Engineer: The target is an MmcQ/YjbR family DNA-binding protein from Bacillaceae: MKGLYDKLYENIKEICHRFPMVEEKVNGFGHTSFRVKDKPFVILGGDESNPSLSIKTLKTTQEMLIQQKGYKKSPYIGRHGWTTFPLEKMDWKAVEDYLLEAYFRTAPKNVIKKMQMNRN

The starting design is a 69-residue minibinder: MSPEERERAEAARLQREFDKLVEEFRKLKDDKAGRERFIERIRNDGGFPLEFKPLLLIKLEELHAEFNQ

How does it sit?

Analyst: All structures and binding effects here are model predictions, with no assay behind them. The binder's helix 3 lies across the target's strands, with I58 against P40 and I43, and E61 and E62 forming salt bridges. Helix 1 meets the target loop carrying Y76, I77 and R79.

Engineer: Each step is compared with the best design so far, the template. Take K59L/F67Y. In binder helix 3, K59 touches target H80, while F67 has no steady target contact.

Analyst: The pair outperforms the start in silico by a wide margin and becomes the template. L59 packs against the target's I77 and H80, and binder L55 also reaches I77. Leucine plausibly suits this partly hydrophobic patch better than lysine. Y67 makes no lasting contact, but the swaps arrive together, so neither gets sole credit.

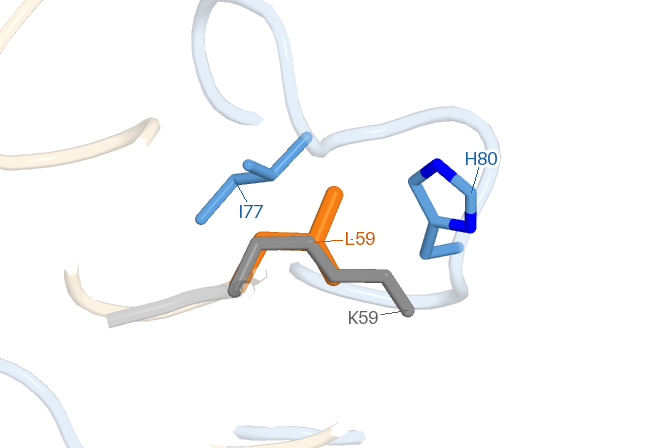
K59L beside target I77 and H80, with the old side chain gray, the new one orange and target residues blue. Only one of the repeated predictions is pictured each time, with dashes for its possible hydrogen bonds; the description keeps to bonds found in a majority of the models.

Engineer: What about I58F? The isoleucine now rests on target H31, P40 and I43.

Analyst: It is predicted to diminish binding sharply. F58 reaches the target's I77 and W82 but leaves H31, and binder E61 loses its salt bridge to target K25. The ring may be too bulky to let the helix settle.

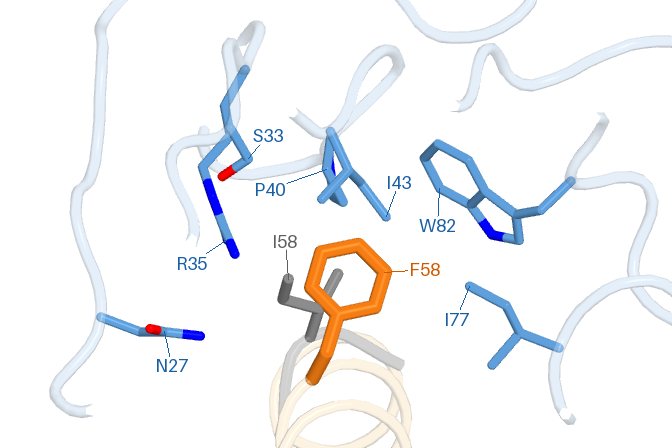
I58F among target P40, I43, I77 and W82.

Engineer: And L55P, replacing a helix 3 leucine that contacts target P75 and I77?

Analyst: That underperforms in silico. P55 touches the target's Y76 and I77, while binder I58 loses target P40. Proline's short, rigid ring probably alters how the helix sits.

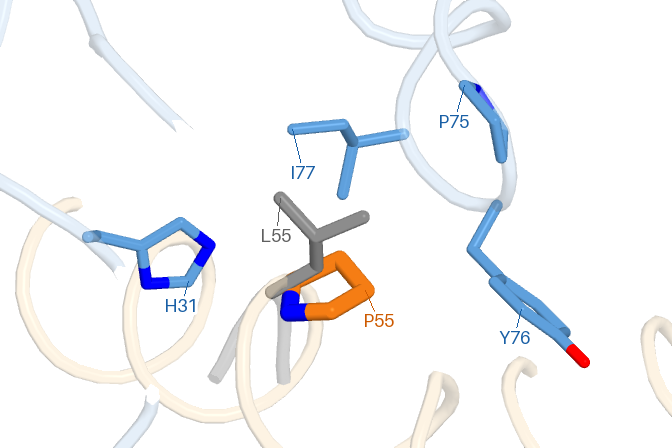
L55P with target H31, P75, Y76 and I77.

Engineer: Next, R43W/E62V. Helix 2's R43 sits near the like-charged target K25; E62 touches target P40 and pairs with K56.

Analyst: Predicted binding is greatly diminished. W43 meets target G28 and F29, and V62 keeps P40 without the salt bridge. Binder I58 and L59 also lose contacts, suggesting disturbed central packing, though either swap could be responsible.

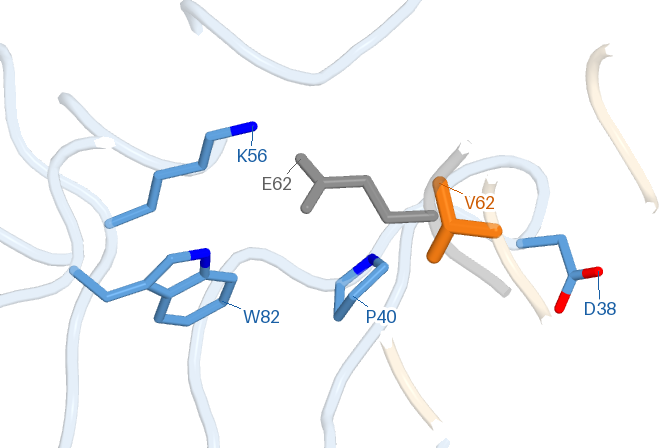
E62V with target D38, P40, K56 and W82.

Engineer: How does I58V fare, at the position facing target H31, P40 and I43?

Analyst: It underperforms the template in silico. Valine retains P40 and I43 but misses H31. With phenylalanine also disfavored, the site seems to want isoleucine's intermediate size.

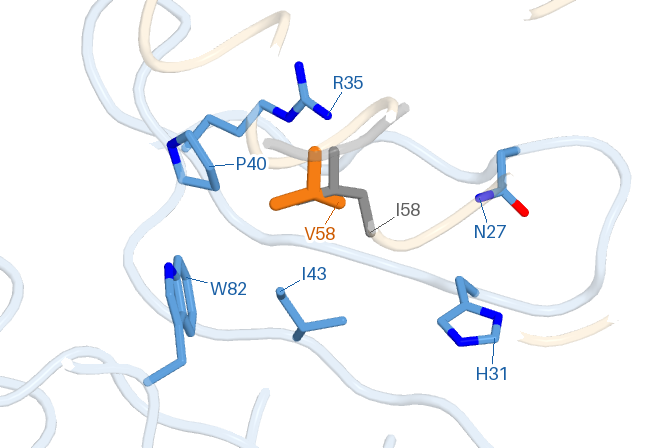
I58V with target H31, P40 and I43.

Engineer: Binder E61 forms salt bridges with target K25 and R35. What does E61M do?

Analyst: It underperforms heavily in silico. Methionine only grazes the target's R35 and D38. A neutral side chain cannot balance those positive charges, which likely explains the drop.

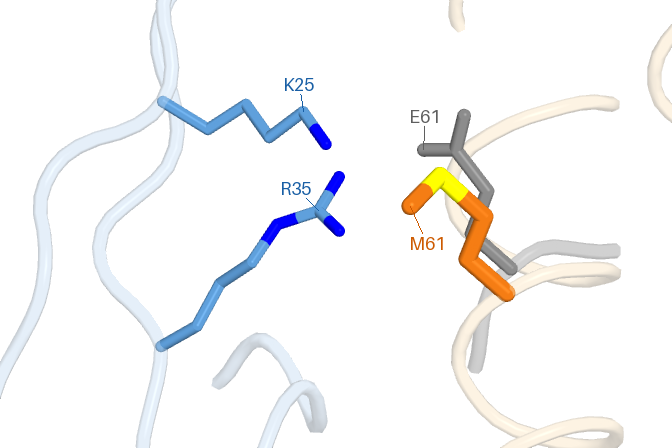
E61M facing target K25 and R35.

Engineer: In helix 1, L14 leans on target Y76. Consider L14F.

Analyst: The swap is predicted to diminish binding. Phenylalanine still meets Y76 and gains no other partner; the contacts don't explain the loss.

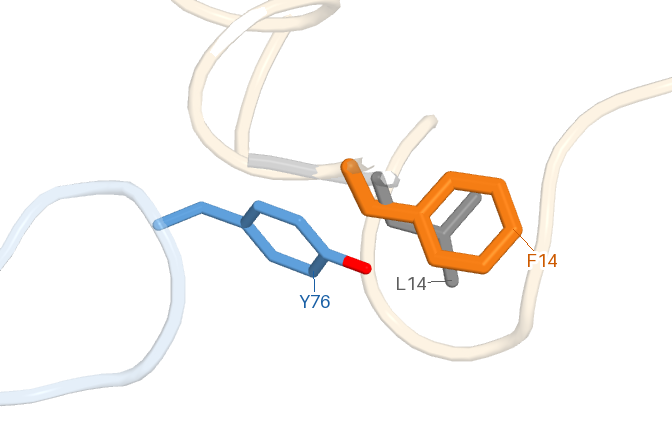
L14F beside target Y76.

Engineer: Then L63F, at a helix 3 position with no steady target contact?

Analyst: This is predicted to boost binding, and it joins K59L/F67Y in the template. F63 packs against target H80, probably because the ring spans a gap that leucine cannot. Binder E62 also gains packing with the target's K39 and W82.

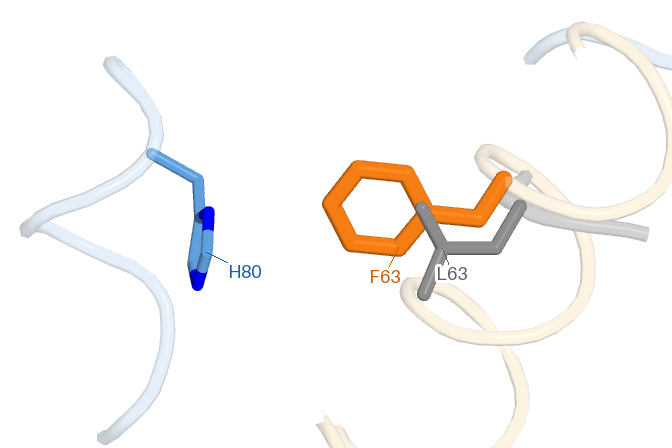
L63F beside target H80.

Engineer: Take I58N/E66Y. I58 contacts target P40 and I43, and E66, late in helix 3, now pairs with target K39.

Analyst: Together they underperform in silico. N58 hydrogen-bonds to the target's S33 and R35 but leaves P40, Y66 only brushes K39, and binder K53, P54 and L57 lose target F29. The new hydrogen bonds apparently don't repay the lost packing and salt bridge.

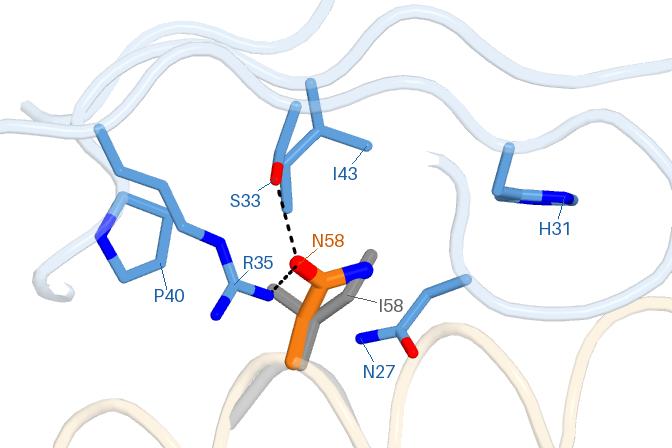
I58N with target S33, R35, P40 and I43.

Engineer: What of E51I/E61Q? Binder loop residue E51 skims target H31, P75 and Y76, while E61 bridges to K25 and R35.

Analyst: The predictions show diminished binding. I51 packs onto P75 and Y76, and Q61 hydrogen-bonds to R35, but both salt bridges go. That fits the need for charge suggested by E61M, although E51I may contribute.

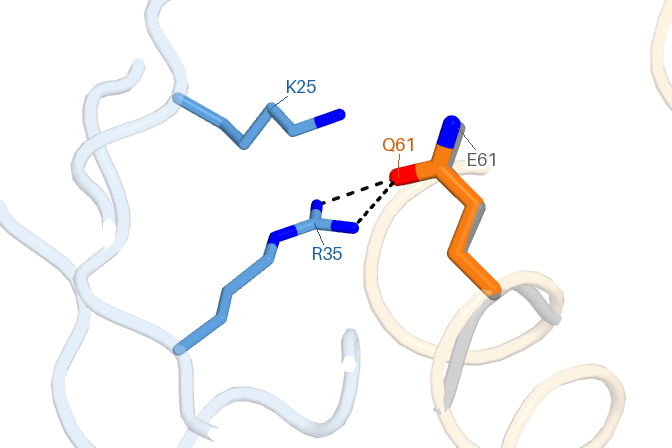
E61Q facing target K25 and R35.

Engineer: Now Q15L/D19E in helix 1. Q15 packs against target Y76 and hydrogen-bonds to its backbone; D19 pairs with target R79.

Analyst: This step underperforms in silico. E19 keeps the salt bridge and adds a hydrogen bond to target H80. L15 keeps the packing but cannot bond to the backbone, a possible cause that this pair doesn't isolate.

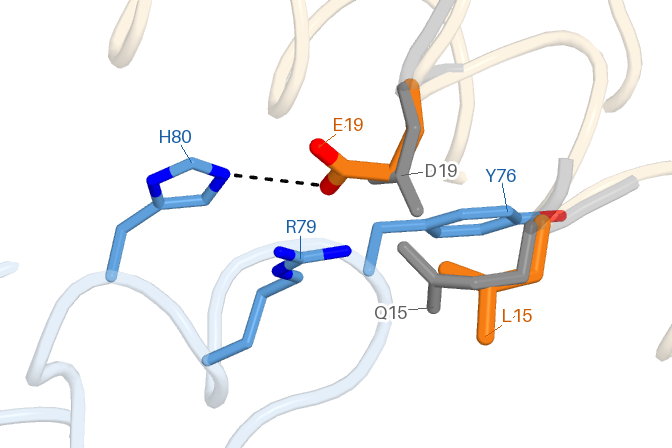
Q15L and D19E with target Y76, R79 and H80.

Engineer: And K29R/F52M? Binder loop residue K29 makes no stable target contact, and helix 3's F52 rests on target Y76.

Analyst: Predicted binding is about unchanged, so the template stays. R29 finds no steady partner either, and M52 still covers Y76, suggesting that this contact needs no aromatic ring.

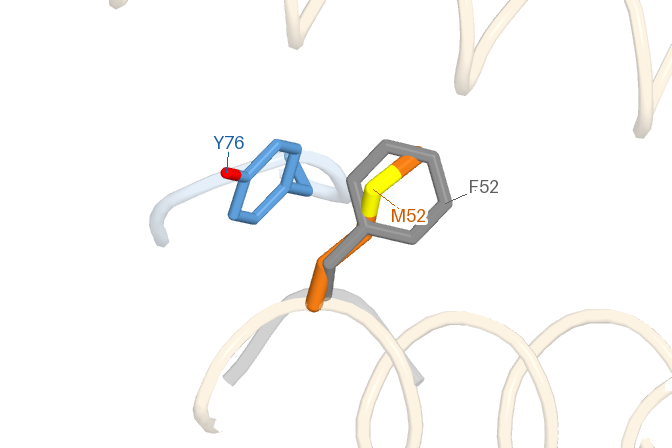
F52M beside target Y76.

Engineer: Helix 1's V22 only grazes target H80. How about V22L?

Analyst: In silico, it underperforms. Leucine does pack against H80, but binder E62 loses its contacts with target K39 and W82. The added bulk may shift the neighboring interface.

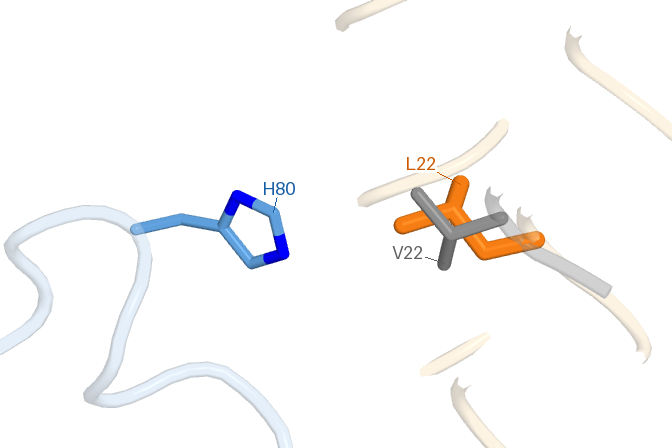
V22L beside target H80.

Engineer: What happens with E66F, replacing the salt-bridge partner of target K39?

Analyst: It is expected to diminish binding. Like tyrosine earlier, phenylalanine scarcely meets K39, and binder E62 loses target K39 and W82. The lysine seems to prefer an opposite charge to a ring.

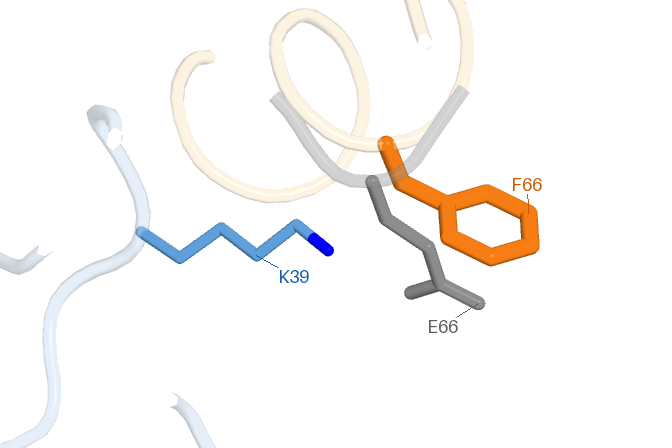
E66F beside target K39.

Engineer: Consider F18V/F52M. Both binder phenylalanines contact target Y76, and F18, in helix 1, also touches I77.

Analyst: It performs about level in silico and isn't carried forward. V18 has little contact left, M52 stays on Y76, and binder E51 gains a hydrogen bond to that tyrosine. Binder L50 also reaches target F29, so these gains may offset the smaller side chain.

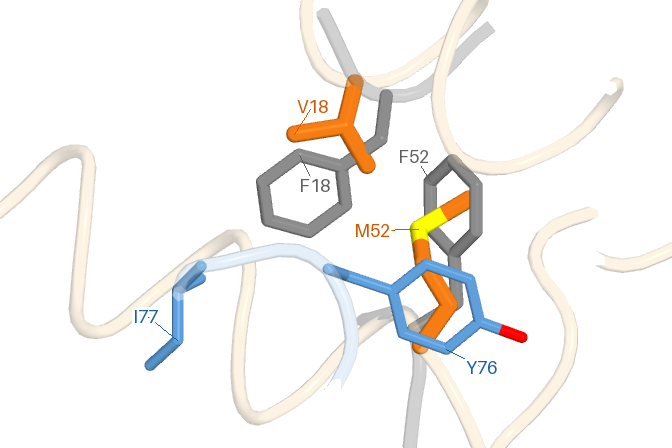
F18V and F52M with target Y76 and I77.

Engineer: Next is E62Y. The glutamate packs against target K39, P40 and W82, pairs with K56 and hydrogen-bonds to W82.

Analyst: Predicted binding hardly moves, and the template keeps glutamate. Tyrosine lies against K39, P40 and K56. Its broad surface may compensate for the lost polar bonds, which the small valine tried alongside R43W presumably could not.

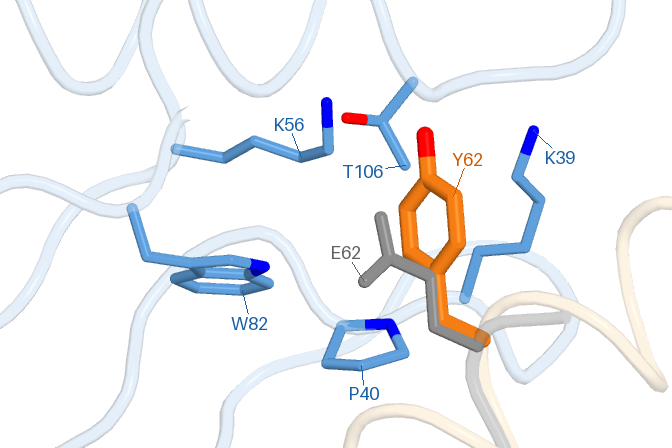
E62Y among target K39, P40, K56 and W82.

Engineer: And L59A, where the leucine covers target I77 and H80?

Analyst: That is predicted to diminish binding greatly. Alanine only just reaches I77, and binder L55 loses that contact. This lone swap suggests that hydrophobic bulk matters here, consistent with the earlier K59L pair.

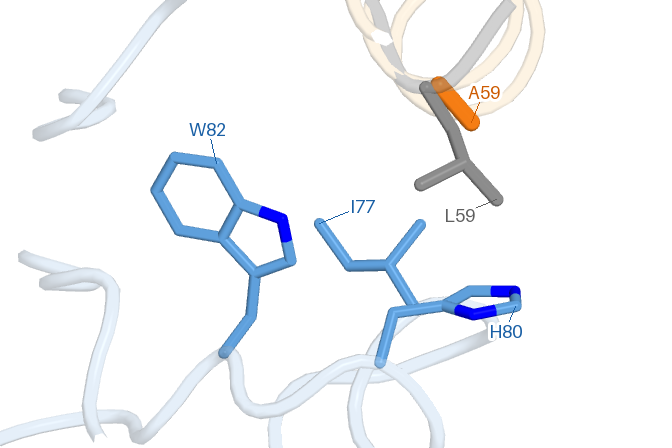
L59A with target I77, H80 and W82.

Engineer: What about Q15R, at the glutamine bonded to target Y76's backbone?

Analyst: Arginine underperforms in silico. It packs against Y76 without the hydrogen bond, as leucine does, and binder D19 loses its salt bridge to target R79. Glutamine's amide probably helps position helix 1.

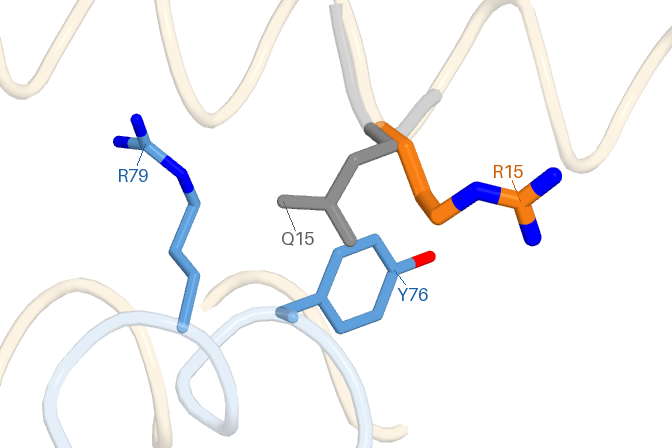
Q15R with target Y76 and R79.

Engineer: Take A65R. This helix 3 alanine sits against target D38 and K39.

Analyst: The model predicts a steep decline in binding. R65 forms a salt bridge and a backbone hydrogen bond with D38, but approaches the positive target R35. Binder L55 and L57 lose target P75 and F29, respectively. Repulsion and crowding likely outweigh the new bonds.

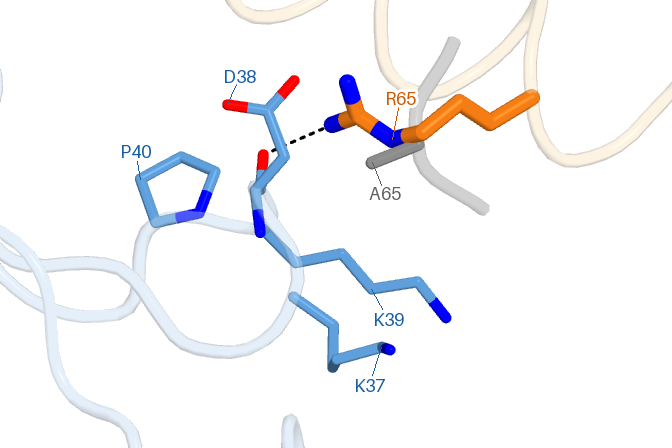
A65R with target K37, D38, K39 and P40.

Engineer: Which design is best overall?

Analyst: The one carrying K59L/L63F/F67Y, which far outperforms the start in silico and has a confidently predicted interface: MSPEERERAEAARLQREFDKLVEEFRKLKDDKAGRERFIERIRNDGGFPLEFKPLLLILLEEFHAEYNQ

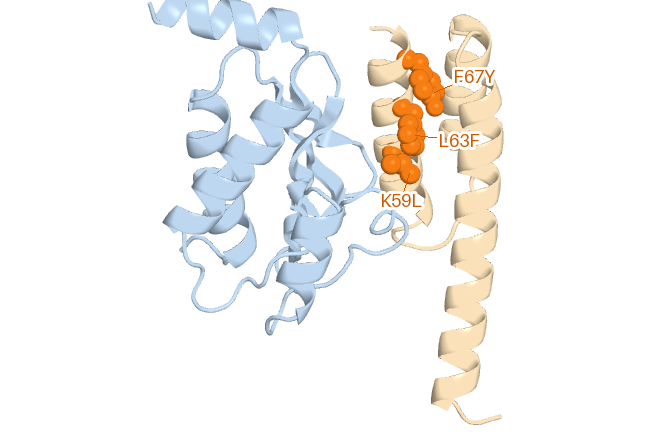
The final complex, target pale blue and binder pale orange, with side chains that differ from the start as orange spheres.

Engineer: So what does this target want from a binder?

Analyst: The predictions favor a closely fitted hydrophobic face on helix 3: leucine at 55 and 59 against target I77, isoleucine at 58 against P40 and I43, and phenylalanine at 63 against H80. Beside it, they favor glutamate at 61 for the target's K25 and R35, and at 66 for K39. On helix 1, they prefer glutamine at 15 for the backbone of target Y76. Binder position 62 accepts glutamate or tyrosine, and 18 and 52 appear flexible, judging from paired swaps.

They disfavor proline at 55, resizing 58, shrinking 59, removing the charge at 61 or 66, adding bulk at 14 or 22, and arginine in place of the small A65. An added contact seems to pay only when the surrounding interface largely holds.